Nanobody replacements against a 4'-phosphopantetheinyl transferase domain

Target, a 4'-phosphopantetheinyl transferase domain-containing protein: MPLVRDEFIKPDVRLAVWRLTEAVEDFVVPRQLDLSMMRSDSRKCEVLAIYALLAHMTGRDGLLIDHDETGRPSVPGWKLGISHTKGWAALIMSKMRTVAIDIEYQSERVARVSDRFLRPDEKRGTVSCQLISWSAKETVYKLLSEENLQFSEMRLKTFEESDQGVVEVEDLKKPKSVMVNFELNKDYVLTYAVE

Starting binder, a nanobody: QVQLVESGGGLVQAGGSLRLSCAASGFTATIQVMAWYRQAPGKEREWVAAIFLEFGTIRYADSVKGRFTISRDNAKNTVYLQMNSLKPEDTAVYYCNVKARPKYDPEESYWGQGTQVTVSA

The two are predicted to dock like this:
């Protein structure tokens, strides 16, 4: 079953996750979508899975994803957050709320490079916490895309490693806090935020 | 070293056409956005057109929609702007902008030196 998550996080916010198992031929291709921009079948499948999620969550099959000047994705009538990684695609949507999502497949690579995105005061001792930290900063960056936040401009508060939880992320550029939800399982880390 | 080189600018009569190109080289990270901006004398730099490579989305400013076409060479990191039905108000320096996003590193945004487009009445 490719659709592995579909739930309302709030009455007006829906989140879904798709497990990538298909070939390109298995998808319904949106009529006006030009796949020639993608260089590989893997990339095509990632994009087509997002469109399948979009059709599922909206009940419409003709929507095309657009972007504003900051790169924020949109469709008419909806605010959305999009993320995909090796094996997984995720979509979060709301008619009224600004939303963002990030999904990261499990990998130990983050441990070798965590100093690139962690502030000196954000020590994290485990791969899981480092991956949650990365994903949370990605979610905040995308949520507040107009600010073009740098990693040093986002400060993570302390959080406990668990299967699910919340991490507070401070925006130091325009002072405020964002509460980022996280989930951890054997396959991926998922983070999301709602304004 | 990242370089963006614009070319194809010049002087053209109103109603004419020009094709701009921007050759991007030296990128080690995946390119996410390739865009054109312009700056007329005494004005702020303004966005003209963009290709968002993640989903193949193309956007145009309202002032150029229907007259300008952005495209790229799929085999190269080169972006083009075909400008048709040019008007004197299209007179500006045109800049290429490329954004790339390395994993675990900040987004990188690069600008070319610009190419002059002059449209005479």
């Amino acid at each position: 079953m490719p659709l592995v998550r579909d739930e309302f996080i709030k009455p007006d916010v829906r989140l879904a996750v798709w497990r990538l198992t298909e070939a390109v031929e298995d998808f319904v291709v949106p009529r006006q979508l030009d796949l020639s921009m993608m260089r590989s079948d893997s990339r095509k499948c990632e994009v087509l899975a997002i469109y399948a999620l979009l059709a599922h969550m909206t009940g419409r099959d003709g929507l095309l994803i657009d972007h504003d000047e900051t790169g924020r994705p949109s469709v008419p009538g909806w605010k959305l957050g999009i993320s995909h990684t090796k094996g997984w695609a995720a979509l979060i949507m709301s008619k009224m709320r600004t939303v963002a999502i990030d999904i990261e497949y499990q990998s130990e690579r983050v441990a070798r490079v965590s100093d690139r995105f962690l502030r000196p005061d954000e020590k994290r001792g485990t791969v899981s916490c480092q991956l949650i930290s990365w994903s949370a900063k990605e979610t905040v960056y995308k949520l507040l895309s107009e600010e073009n936040l740098q990693f040093s401009e986002m400060r993570l508060k302390t959080f406990e490693e668990s299967d699910q939880g919340v991490v507070e992320v401070e925006d130091l550029k325009k002072p405020k806090s964002v509460m980022v939800n996280f989930e951890l399982n054997k396959d991926y880390v998922l983070t999301y935020a709602v304004e | 070293q990242v370089q963006l080189v614009e070319s194809g600018g010049g002087l053209v009569q109103a109603g004419g056409s020009l094709r701009l190109s921007c050759a991007a080289s030296g990128f080690t990270a995946t390119i996410q956005v390739m865009a054109w901006y312009r700056q007329a004398p005494g004005k702020e730099r303004e966005w003209v057109a963009a290709i968002f490579l993640e989903f193949g989305t193309i956007r145009y400013a309202d002032s150029v929609k229907g007259r300008f076409t952005i495209s790229r060479d799929n085999a190269k990191n080169t972006v083009y702007l075909q400008m048709n039905s040019l008007k004197p108000e299209d007179t500006a320096v045109y800049y290429c902008n490329v954004k790339a996003r390395p994993k675990y590193d900040p987004e990188e945004s690069y600008w070319g030196q610009g190419t002059q487009v002059t449209v005479s009445a």

The site has two parts. The binder's CDR2 meets the target's I65 to G71 stretch and H84, with binder F55 against target V47, I50 and I82. CDR3 meets a largely helical surface that includes target R109 to F117, W134, E138 and Y141. Numbering runs sequentially along each chain and follows no antibody scheme.

All structures here are predicted, and the binding outcomes are computed from them rather than measured. Each variant is compared with the parent, the best design so far, and replacements always refer to the binder.

Problem. Evaluate the effect of I51W on predicted affinity.

Solution. There is no discernible effect. In CDR2, I51 only grazes target M37, and tryptophan finds no steady partner, so its extra surface apparently goes unused. The parent stays.

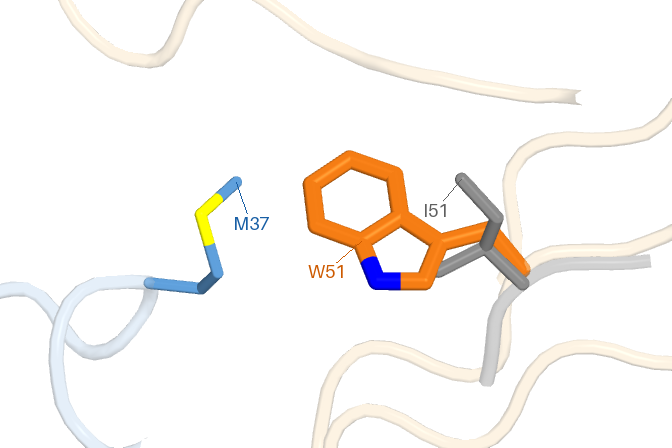
I51W near target M37, with the old side chain gray, the new one orange and target residues blue. In every panel, a dashed line is a polar contact in that particular model; only those that persist from model to model count as bonds in the text.

Problem. Does F52P leave predicted affinity intact?

Solution. No, it drops. The CDR2 phenylalanine rests against target H67 and G71, whereas proline only brushes M37. Binder T57 also loses its hydrogen bonds to target I65 and H67, and new contacts from binder L53 and E54 do not compensate. Proline probably both removes a useful ring and reshapes the loop. The parent stays.

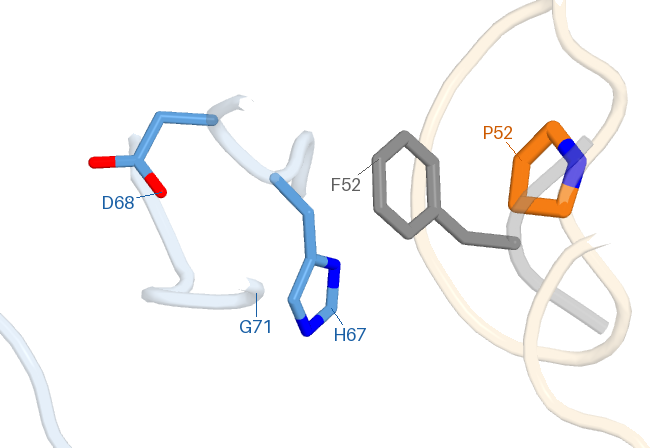
F52P with target H67, D68 and G71.

Problem. Does L53E/R59L weaken modelled binding?

Solution. No, binding looks unaffected. L53 hardly reaches target M37, while glutamate forms a salt bridge with target R39. Further along CDR2, R59 gives up a salt bridge to target D66 and a hydrogen bond to the H67 backbone, and leucine lies against D68 instead. The replacements could be offsetting each other or both be neutral. Neither is kept.

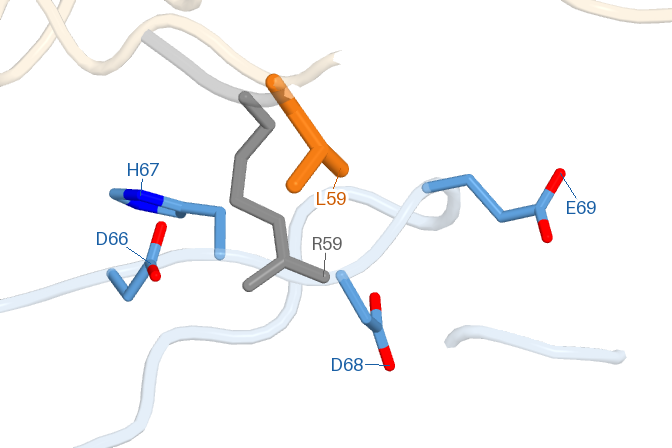
R59L, from L53E/R59L, with target D66, H67, D68 and E69.

Problem. Is complex formation predicted to be favoured or disfavoured by R59L alone?

Solution. Neither. Leucine again trades arginine's polar contacts for contact with target D68. The D66 salt bridge therefore seems dispensable, and by inference L53E added little in the previous variant. The parent stays.

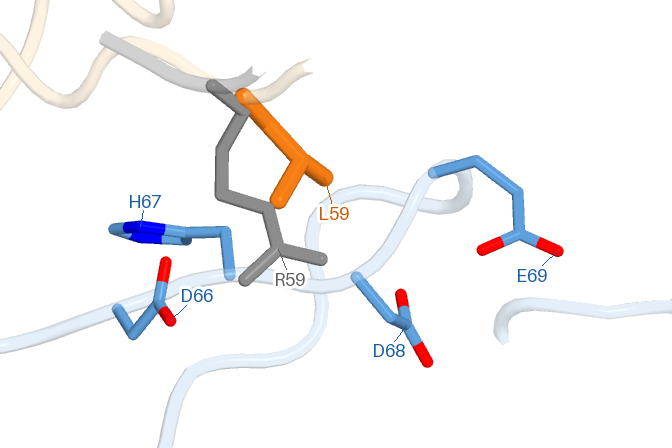
R59L with target D66, H67, D68 and E69.

Problem. Predict the direction in which T57I shifts affinity.

Solution. Downward; affinity likely drops. This CDR2 threonine hydrogen bonds to target H67 and the I65 backbone and touches D66. Isoleucine makes only a nonpolar contact with I65. Its greater length may fit poorly against this strand, though this variant cannot separate size from the missing hydroxyl. It is discarded.

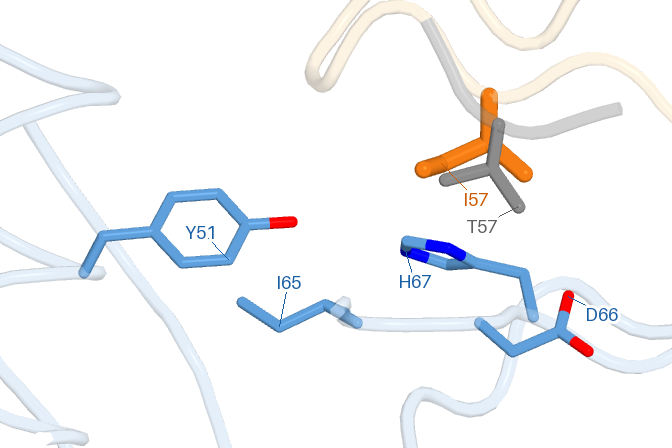
T57I with target Y51, I65, D66 and H67.

Problem. Evaluate the effect of D105I/E107R on predicted affinity.

Solution. Affinity increases. In CDR3, D105 has a salt bridge with target R116, which isoleucine exchanges for packing against the same residue. E107 hydrogen bonds to target Y141, whereas arginine lies against that ring and forms a salt bridge with target E138. Reversing the charge near an acidic residue plausibly helps, but the two contributions cannot be separated. This variant becomes the parent.

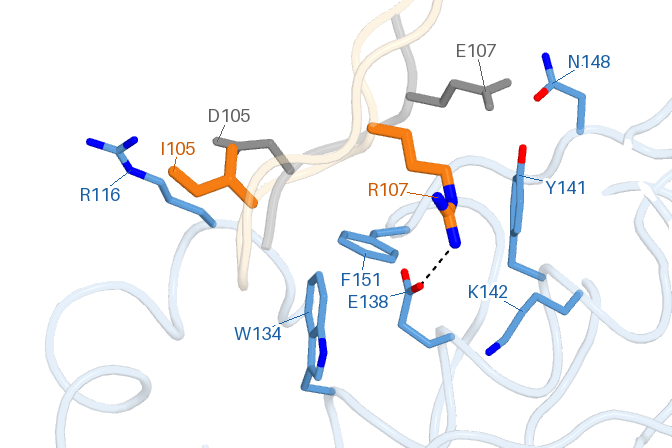
D105I/E107R with target R116, W134, E138, Y141 and F151.

Problem. Does P106T leave predicted affinity intact?

Solution. No, it drops. The CDR3 proline contacts target R116 and F151, and threonine retains only F151. Proline's ring probably supplies both a close fit and a stiffer loop. The parent stays.

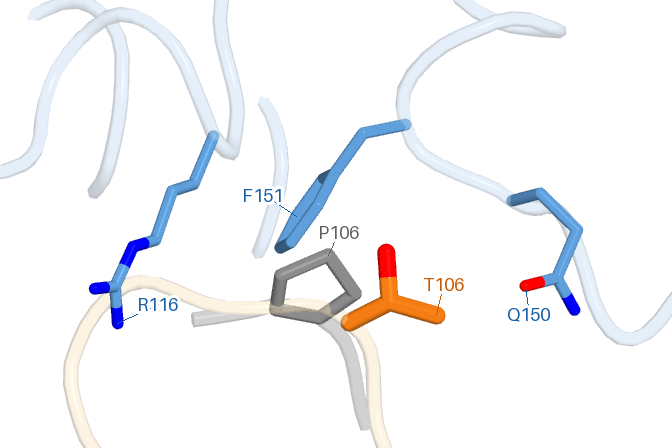
P106T with target R116, Q150 and F151.

Problem. Does Y104W weaken modelled binding?

Solution. No, it strengthens it. This CDR3 tyrosine sits among target R109, V110, V113, F117, L131 and W134. Tryptophan gives up V113 and F117 but keeps the others, reaches target Y105 and S107, and hydrogen bonds to target E104. A broad ring with a hydrogen bond donor seems to suit this largely hydrophobic pocket with an acidic edge. Y104W joins the parent.

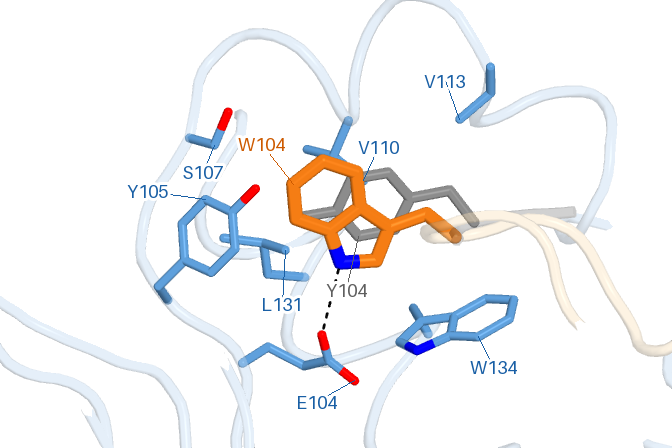
Y104W with target E104, Y105, S107, V110, L131 and W134.

Problem. Is complex formation predicted to be favoured or disfavoured by R107Y?

Solution. Disfavoured. Tyrosine keeps the contact with target Y141 but loses arginine's salt bridge to E138. This suggests that the charge pair matters and that packing alone cannot substitute. The parent keeps R107.

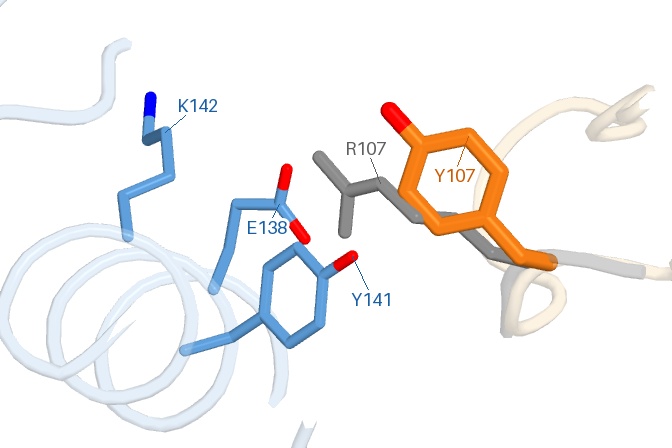
R107Y with target E138, Y141 and K142.

Problem. Predict the direction in which T57S/W104K shifts affinity.

Solution. Sharply downward; affinity likely falls a long way. Serine keeps threonine's hydrogen bond to target H67 but loses its other contacts. Lysine only skims target Y105 and W134, abandoning most of the pocket that tryptophan fills, and binder K103 loses its contacts with target T85, E104 and Y105. The emptied pocket is the likelier cause, although neither replacement is isolated. Both are discarded.

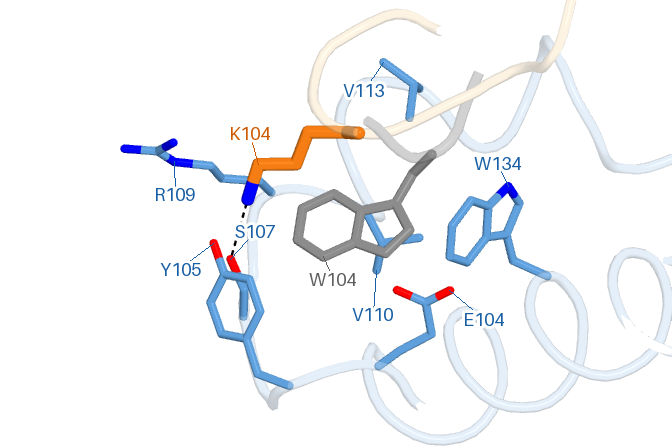
W104K, from T57S/W104K, with target E104, Y105, V110 and W134.

Problem. Evaluate the effect of R59K/R101M on predicted affinity.

Solution. There is no discernible effect. Lysine reproduces arginine's contacts with target D66 and H67. In CDR3, methionine keeps R101's contact with target W134 but loses its salt bridge to E138, perhaps tolerably because binder R107 also pairs with that glutamate. The parent stays.

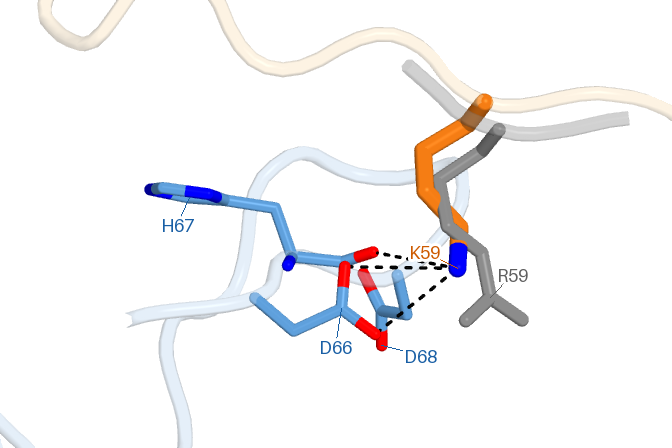
R59K, from R59K/R101M, with target D66, H67 and D68.

Problem. Does R59F leave predicted affinity intact?

Solution. No, it drops. Phenylalanine lies along target H67, D68 and E69 without arginine's polar bonds. Leucine lacks those bonds too and is tolerated, so a better clue is that binder F52 loses its contacts with target H67, E69 and G71. The new ring may displace its neighbour. The parent stays.

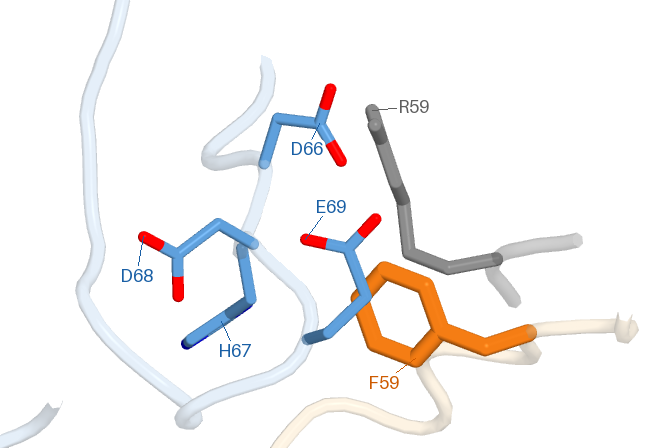
R59F with target D66, H67, D68 and E69.

Problem. Does T57V weaken modelled binding?

Solution. No, binding looks unaffected. Valine loses threonine's hydrogen bonds but, being nearly the same shape, still fits against target D66 and H67. Size thus seems a better explanation for the T57I result than the missing hydroxyl, although the parents differ. T57 is retained.

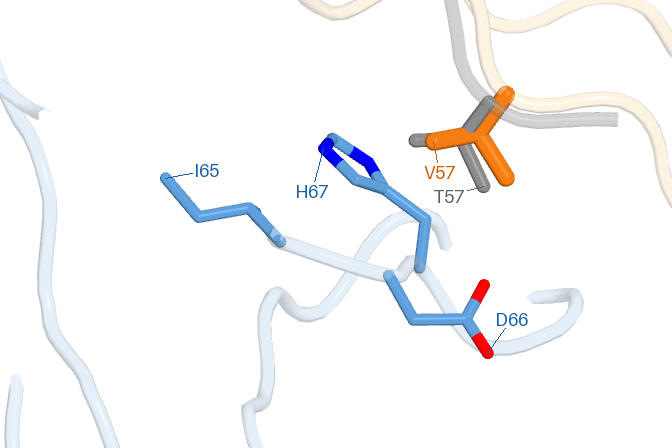
T57V with target I65, D66 and H67.

Problem. Is complex formation predicted to be favoured or disfavoured by W104F/R107K?

Solution. Strongly disfavoured. Phenylalanine occupies the pocket much as tyrosine does, without tryptophan's hydrogen bond to target E104 or its reach to target Y105 and S107. Lysine hydrogen bonds to target Y141 and N148 but misses arginine's salt bridge to E138, so positive charge alone does not secure that pairing. Both losses may contribute, and neither replacement is kept.

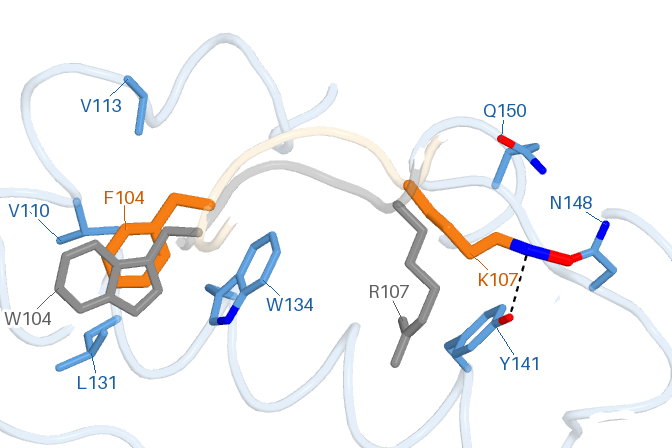
W104F/R107K with target V110, V113, L131, W134, Y141 and N148.

Problem. Predict the direction in which P106G shifts affinity.

Solution. Downward; affinity likely drops. In this parent, proline nestles among target R116, F117, W134 and F151, while glycine makes only faint contact with the last two. Binder W104 also loses its hydrogen bond to target E104, and binder I105 its contact with V113, suggesting that proline holds its neighbours in place. The parent stays.

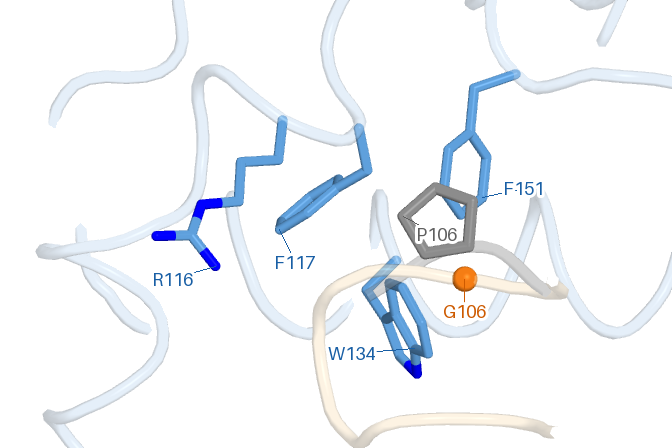
P106G with target R116, F117, W134 and F151.

Problem. Evaluate the effect of K103M on predicted affinity.

Solution. There is no discernible effect. Methionine keeps this CDR3 lysine's contact with target Y105 but loses a hydrogen bond to T85 and a salt bridge to target E104. Those bonds may barely repay the cost of taking charged groups out of water. K103 is retained.

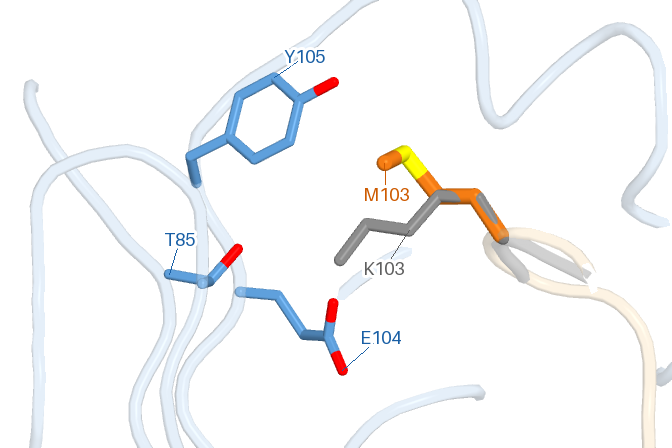
K103M with target T85, E104 and Y105.

Problem. Does F52Y/P106R leave predicted affinity intact?

Solution. No, it drops steeply. Tyrosine keeps phenylalanine's contact with target H67 but loses E69 and G71. Arginine leaves proline's largely aromatic niche and touches target Q150 instead. The other replacements of P106 make it the likelier culprit, but F52Y may share the blame. The parent stays.

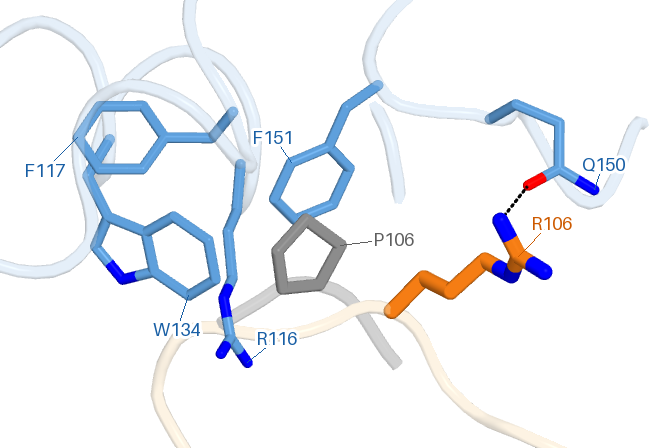
P106R, from F52Y/P106R, with target R116, F117, W134, Q150 and F151.

Problem. Does R59N weaken modelled binding?

Solution. No, it strengthens it. Asparagine keeps arginine's hydrogen bond to the target H67 backbone and drops the D66 salt bridge, while binder T57 loses contact with target I65 and D66. The contacts do not explain the gain, though a shorter side chain may be less costly to hold in position. R59N is carried forward.

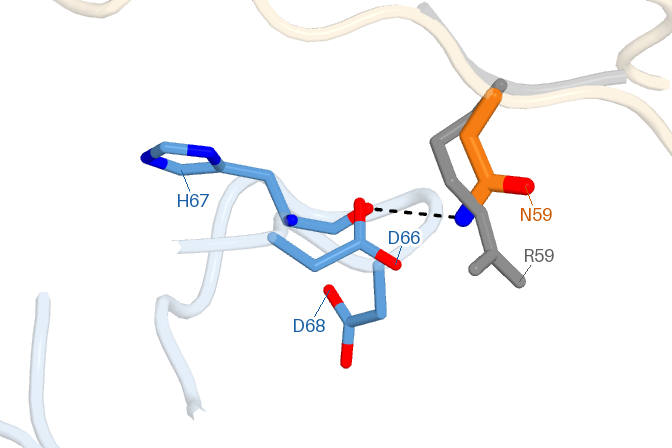
R59N with target D66, H67 and D68.

The best design is R59N/Y104W/D105I/E107R, which is predicted to bind far better than the starting nanobody, with a confidently modelled interface.

Final binder: QVQLVESGGGLVQAGGSLRLSCAASGFTATIQVMAWYRQAPGKEREWVAAIFLEFGTINYADSVKGRFTISRDNAKNTVYLQMNSLKPEDTAVYYCNVKARPKWIPRESYWGQGTQVTVSA

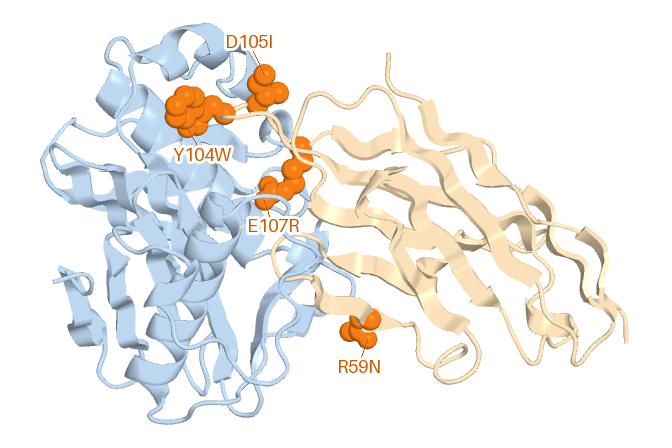
The final complex, with the target pale blue, the binder pale orange and the side chains that differ from the start shown as orange spheres.

Against this target, the predictions favour a CDR3 with tryptophan at 104, filling the pocket around target V110, L131 and W134 and hydrogen bonding to target E104. They favour proline at 106 against the target's aromatic residues, and arginine at 107 spanning target E138 and Y141. Isoleucine at 105 fits against target V113 and R116, though it is never tested alone.

In CDR2, they favour phenylalanine at 52, a side chain of threonine or valine size at 57, and asparagine at 59, all gathered around target H67. Binder F55 occupies a hydrophobic patch but is never varied. The salt bridges from binder positions 59, 101 and 103 appear dispensable, and extra bulk at 51 brings no predicted gain.

The models argue against replacing P106, and against proline at 52, isoleucine at 57, phenylalanine at 59 and tyrosine at 107. On the evidence of paired replacements only, lysine or phenylalanine at 104 and lysine at 107 also look best avoided.